A nanobody against prefoldin subunit 1

The starting design is a 114-residue nanobody that sits against a helical surface of prefoldin subunit 1 from Entelegynae, touching it with all three CDR loops and part of its framework. Nothing here has been measured: the structures and outcomes are all computed predictions.

Target sequence: MCEPFFLRTKPEREAFQELQAKVLDTTQKLKLADIQIDSLSKTIQHAQLTQQELKSFPADSNMYNGVGRMFLLTPQGKIISMLSEKIQTSQDKIKELETSKSYLERGMKESEANLRELVESKRKD

Starting design: QVQLVESGGGLVQVGGSLRLSCVVSGSDISGALMGWYRQAPGKRREMVADIIGSDLTFYAGSVKGRFTISRDNAKKTSYLQMNNVKPEDTGVYYCRLLTNPSYWGQGTQVTVSS

A model of the two together, with the target as the first chain:
Amino acid sequence: MCEPFFLRTKPEREAFQELQAKVLDTTQKLKLADIQIDSLSKTIQHAQLTQQELKSFPADSNMYNGVGRMFLLTPQGKIISMLSEKIQTSQDKIKELETSKSYLERGMKESEANLRELVESKRKD
Amino acid sequence: QVQLVESGGGLVQVGGSLRLSCVVSGSDISGALMGWYRQAPGKRREMVADIIGSDLTFYAGSVKGRFTISRDNAKKTSYLQMNNVKPEDTGVYYCRLLTNPSYWGQGTQVTVSS
């Protein structure tokens, strides 16, 4: 975008350029946060589908028969539990990213308002 | 009240390593952006590294591949691991907590000597 023509002094141009750079930097960070949220959402979806698939498999009936009614650790149960932990961790990461985005969005709105105020105050002169 | 205290600064030889810590009191840091900035004599304060969430990190080009930012939310602490330091890394290092409002630490001096 071209610099407004009424920003004629070096301090005015530098202030405008600095605010523009801050808005651009924040916009980039927001985009990358969204990409990570998307990736985490897909991780959650994949883990949930894997849990569904595993629940359709038979239990460890061979170990159960070999030792009577003694309950033995099943790989299926451990894997389902590990997937539940992965889901919870990914959800927590998404929540933290969304909170961070809220702070960044507020800071960007403040920078955009400062740019608008700078442009409007100089235009009237 | 929210307070940020940096530590771990000092004298380090070129090519050496140093780890800075920033302990936050008076606030939860989960969900906040934490960052490290530095200021050399006669220069403006510049961004060095930011961390969003647990592991989304950003670095200045001059430190990429040499410095690593991390955080431990349970200890309310941010870290800056500085490896392969150069004379250009000399300056006062400041921790930042980006919330509303933002908070800064007092700074810790890092001096890289040959």

Residues are numbered sequentially along each chain, without an antibody numbering scheme. In CDR1, the backbone of G31 hydrogen bonds to target S100, and L33 rests on target L104. In CDR2, D50 forms a salt bridge with target K29, while D55 pairs with target K93 and hydrogen bonds to target Q36. Binder L56 lies against target A33, and binder F58 against target K29 and L32. In CDR3, T99 meets target Y103 and N100 meets target R106. The framework adds a salt bridge from R44 to target E18 and a hydrogen bond from N73 to target E96. Each candidate makes one substitution in the running best, initially this design, and is compared with it.

The first candidate, L33W, is predicted to bind far worse. Leucine fits against target L104, whereas with tryptophan the nanobody has no reliable placement. The indole may be too bulky for the space, and leucine stays.

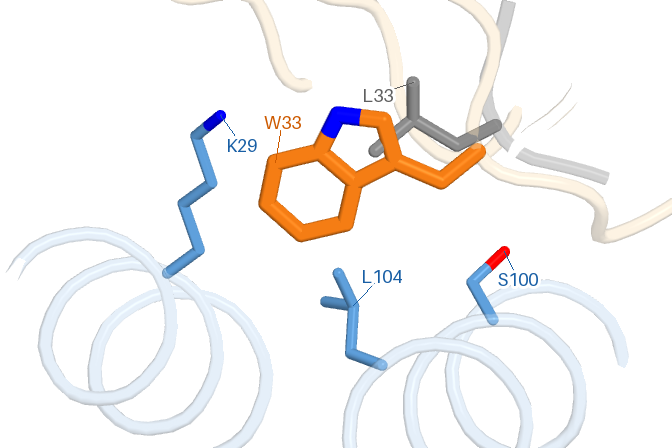
L33W near target K29, S100 and L104, with the old side chain in gray, the new one in orange and target residues in blue. Here and below, any dashes link polar atoms that lie close in one sampled model; some don't hold up in repeat predictions, and the text doesn't count them.

L33F is expected to reduce affinity sharply. Phenylalanine is smaller than tryptophan and entirely nonpolar, yet the contact with target L104 again gives way to an uncertain pose. Hydrophobicity alone does not seem to be enough here.

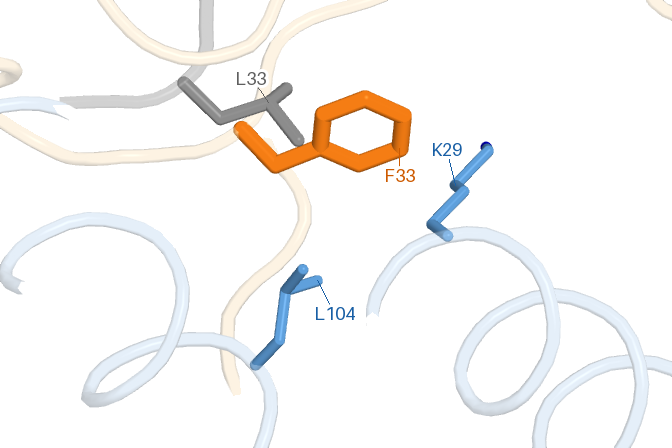
L33F with target K29 and L104.

In CDR2, S54L is predicted to bind worse. The serine only grazes target K93 and E96, but with leucine in its place the complex cannot be modelled with confidence. A larger, greasy side chain is probably a poor neighbor for these charged residues.

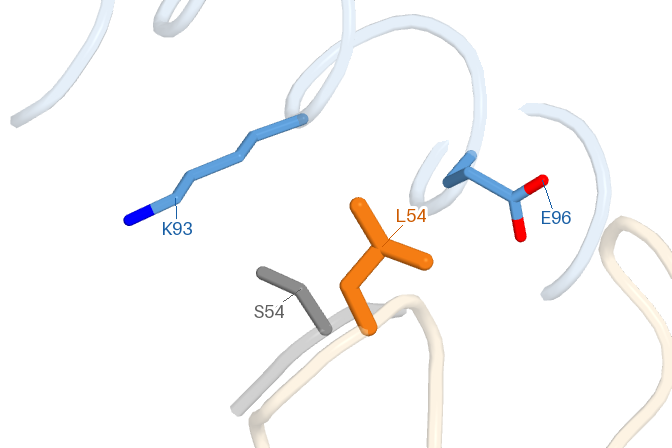
S54L with target K93 and E96.

D55F leaves predicted affinity about the same. Aspartate's hydrogen bond to target Q36 and salt bridge with target K93 are exchanged for ring packing against target K93 and L97. Nearby, binder S54 gains hydrogen bonds to target E96, and binder L56 settles against target Q36. The gains and losses appear to cancel, and the starting design remains the running best.

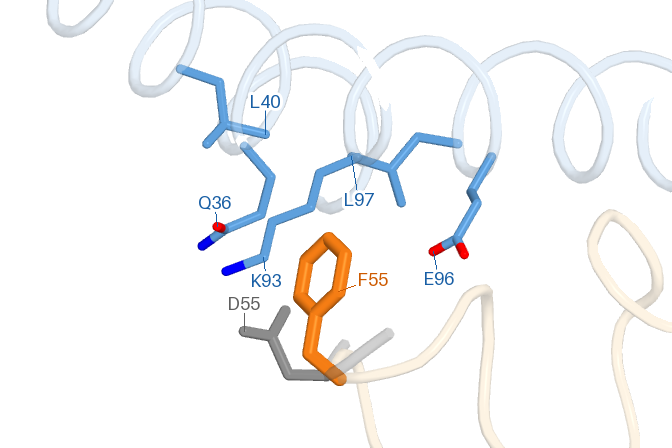
D55F among target Q36, L40, K93, E96 and L97.

The CDR3 substitution S102T is expected to enhance affinity. Neither serine nor threonine keeps a lasting contact with the target, so the position's own contacts do not explain the result. Elsewhere, binder L33 now touches target S100, and the backbones of binder G53 and S54 hydrogen bond to target S100 and E96, respectively. The branched threonine may act indirectly, through the shape of its loop. This candidate becomes the running best.

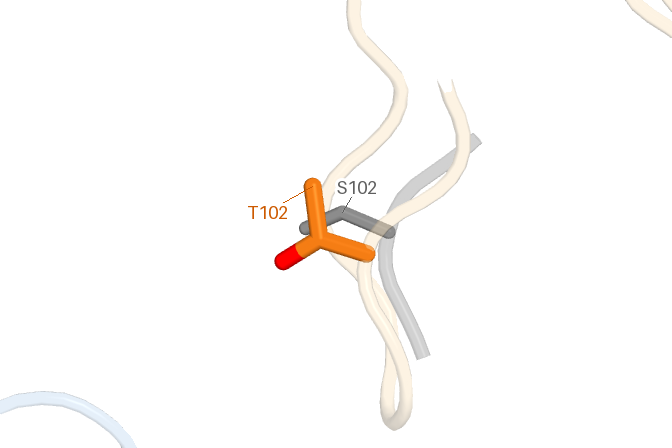
S102T, with no target residue close enough to be drawn.

With L33S, predicted binding is far worse. In the running best, leucine lies against target S100, Y103 and L104, while the serine variant finds no dependable pose. A short polar side chain presumably cannot cover this largely nonpolar patch.

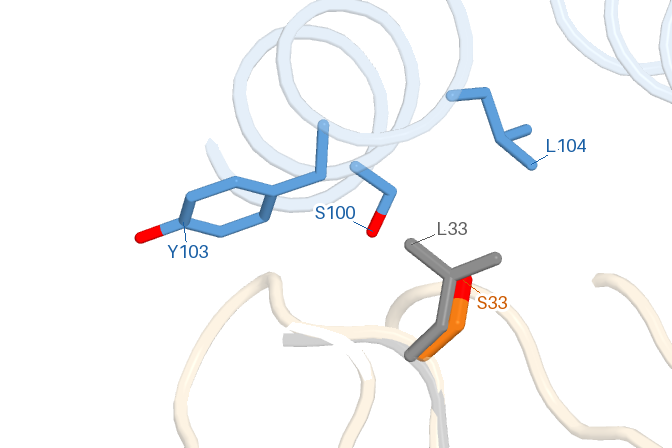
L33S laid onto the earlier design's pose, with target S100, Y103 and L104.

N100V, in CDR3, is expected to reduce affinity. Asparagine rests against target R106, whereas valine only brushes target Y103, R106 and E110. The backbone hydrogen bonds recently gained by binder G53 and S54 also disappear, which suggests that valine disturbs the seating of the nanobody beyond its own loop.

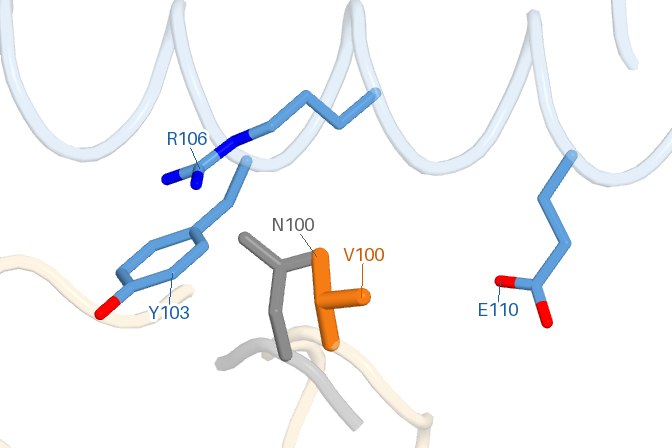
N100V with target Y103, R106 and E110.

The G53V candidate is predicted to bind worse. Glycine's backbone hydrogen bonds to target S100, but valine holds no stable contact and the nanobody adopts another pose. The close approach of CDR2 may depend on glycine's small size or its conformational freedom.

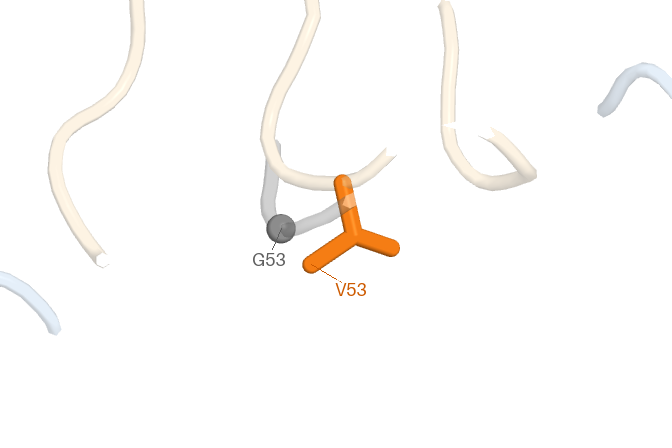
G53V with the old binder laid onto the new pose and no target residue close enough to be drawn.

Lower affinity is expected from D50S. The salt bridge with target K29 is lost, and the nanobody docks differently, with the serine against target F57. The charge pair probably helps hold the original orientation, a role that a neutral hydroxyl fills poorly.

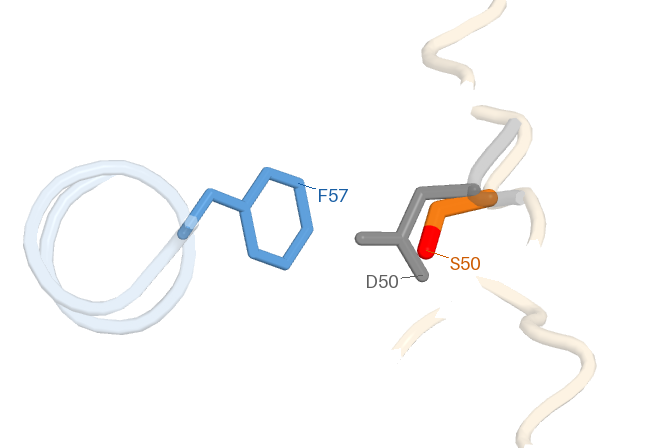
D50S with target F57, the old binder laid onto the new pose.

S54A is predicted to bind better. Alanine keeps the backbone hydrogen bond to target E96, which needs no hydroxyl. Binder L56 gains a contact with target L32, although binder L33 loses its packing against target S100, as does binder I52 against target K29. This mixed exchange does not clearly explain the gain, but the contrast with leucine suggests that the position favors a small residue. S54A joins S102T in the running best.

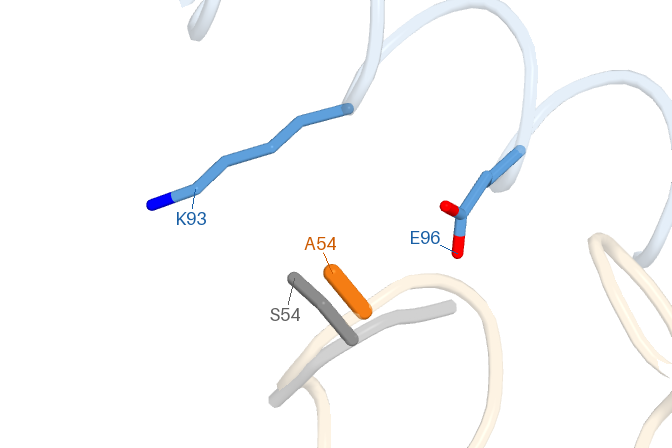
S54A with target K93 and E96.

I52Y, also in CDR2, is expected to reduce affinity. Isoleucine sits in light contact with target K29, A33, L97, S100 and L104. Tyrosine ends up against target T50 and L83 in a different binding arrangement. A loosely touching residue that is surrounded in this way may still leave too little room for an aromatic ring.

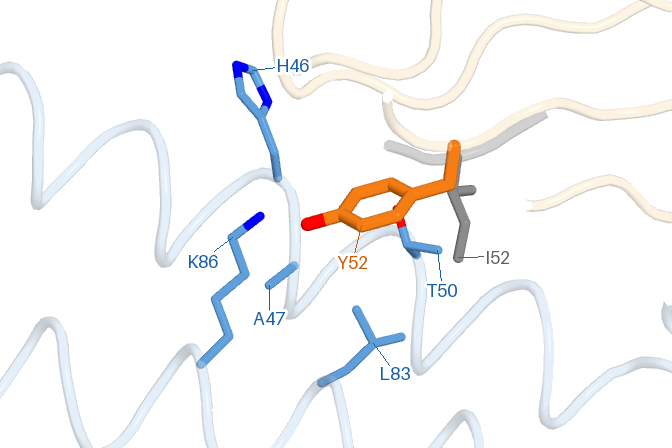
I52Y with target H46, A47, T50, L83 and K86, the old binder laid onto the new pose.

In CDR1, G31Q is predicted to bind far worse. Glycine hydrogen bonds to target S100, in part backbone to backbone, and with glutamine no convincing pose emerges. Main chains this close together probably leave little space for an added side chain.

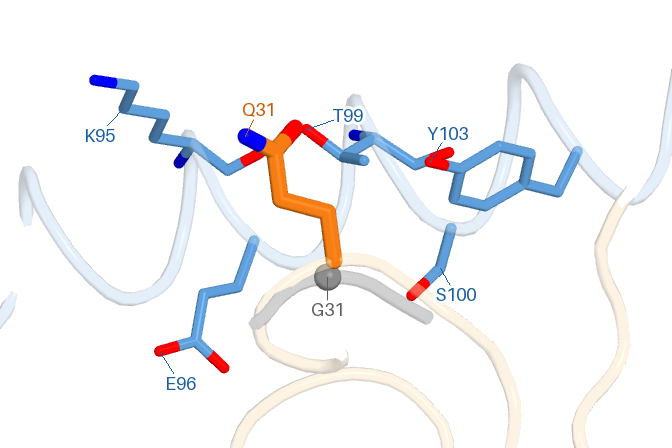
G31Q laid onto the earlier design's pose, with target K95, E96, T99, S100 and Y103.

G53D is expected to reduce affinity greatly. As with valine, the backbone hydrogen bond to target S100 goes, the new residue finds no lasting partner, and the nanobody sits differently. That both a nonpolar and a charged side chain do this points to a need for glycine, with the charge perhaps adding a further cost.

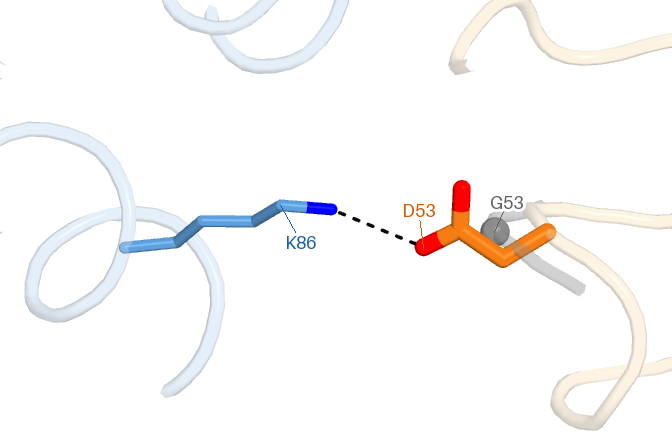
G53D with target K86, the old binder laid onto the new pose.

For G31L, the prediction is much worse binding. Leucine makes no sustained contact in place of glycine's hydrogen bonds to target S100, and the pose shifts. Since glutamine fares similarly, the difficulty seems to lie in bulk or backbone geometry more than in polarity.

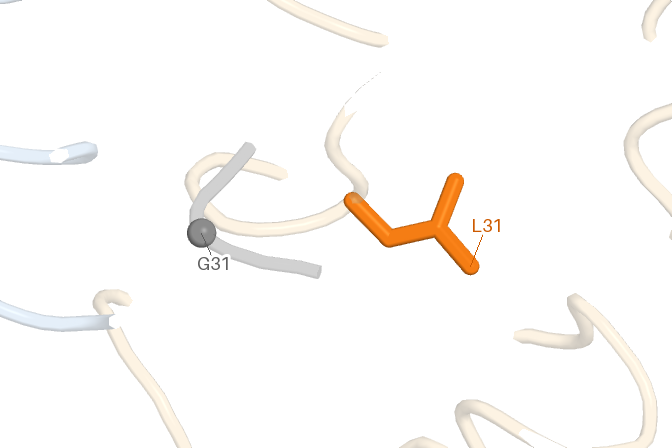
G31L with the old binder laid onto the new pose and no target residue within drawing range.

L33V is expected to enhance affinity. Leucine in the running best leans on target L104, while valine meets both target S100 and L104, and binder I52 regains its packing against target K29. Valine plausibly keeps the nonpolar surface that serine lacks, avoids the bulk of the aromatic rings, and allows a snugger fit than leucine. The substitution is carried forward.

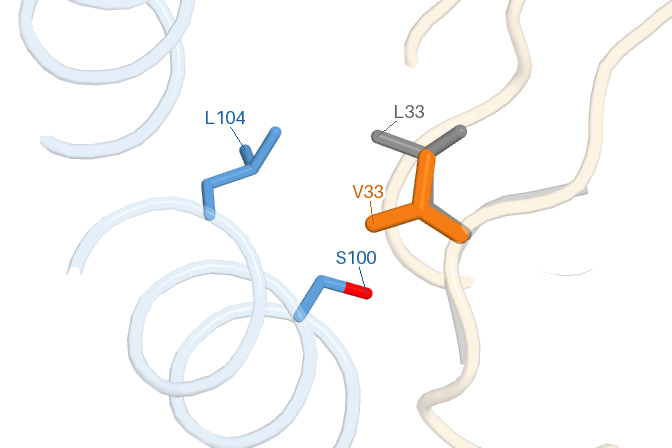
L33V with target S100 and L104.

N100G makes no appreciable difference to predicted affinity. Asparagine's packing against target R106 gives way to glancing contact with target Y103, R106 and E110. Meanwhile binder I52 gains a contact with target S100, and binder L98 with target Y103. These may supply the compensation that the valine variant lacks. The running best keeps its asparagine.

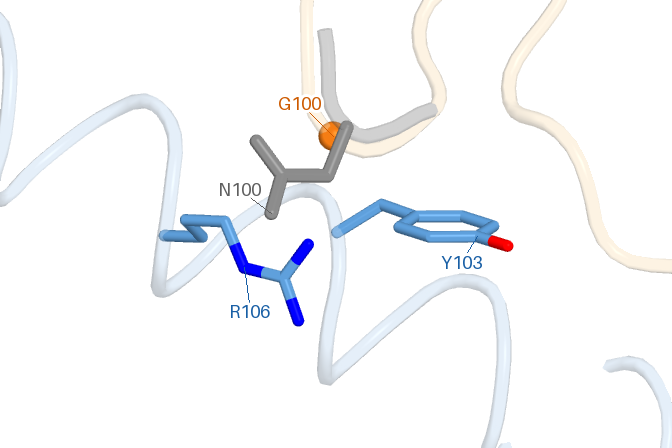
N100G with target Y103 and R106.

The best design overall carries L33V, S54A and S102T. It is predicted to bind far better than the starting design, and its interface is modelled with confidence.

Final design: QVQLVESGGGLVQVGGSLRLSCVVSGSDISGAVMGWYRQAPGKRREMVADIIGADLTFYAGSVKGRFTISRDNAKKTSYLQMNNVKPEDTGVYYCRLLTNPTYWGQGTQVTVSS

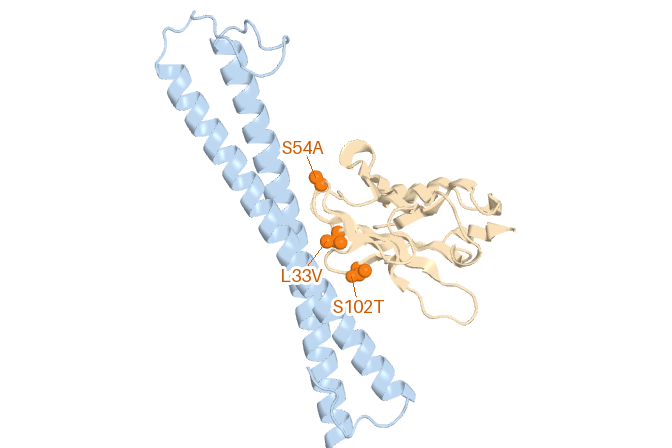
The whole final complex, with the target in pale blue, the binder in pale orange and the side chains that differ from the start as orange spheres.

Against this target, the predictions favor a close backbone approach to the helix bearing target S100. Binder G31 and G53 both hydrogen bond to that residue and are best left as glycine. Binder position 33 does best with a compact aliphatic side chain against target S100 and L104, valine ahead of leucine, and position 54 with a small one, alanine ahead of serine. Threonine is preferred to serine at binder position 102, apparently for indirect reasons.

Around this center, the predictions favor keeping the binder's acidic D50 opposite target K29 and its aliphatic I52 against target K29 and L104. Binder L56, F58 and T99 add packing, N73 hydrogen bonds to target E96, and R44 pairs with target E14 and E18, though none of these is tested by substitution. There is some latitude at binder position 55, which accepts phenylalanine, and at position 100, which accepts glycine but not valine. The changes to avoid in the binder are added side chains at 31 and 53, aromatic rings at 33 and 52, a small polar residue at 33, a bulky one at 54, and loss of the charge at 50.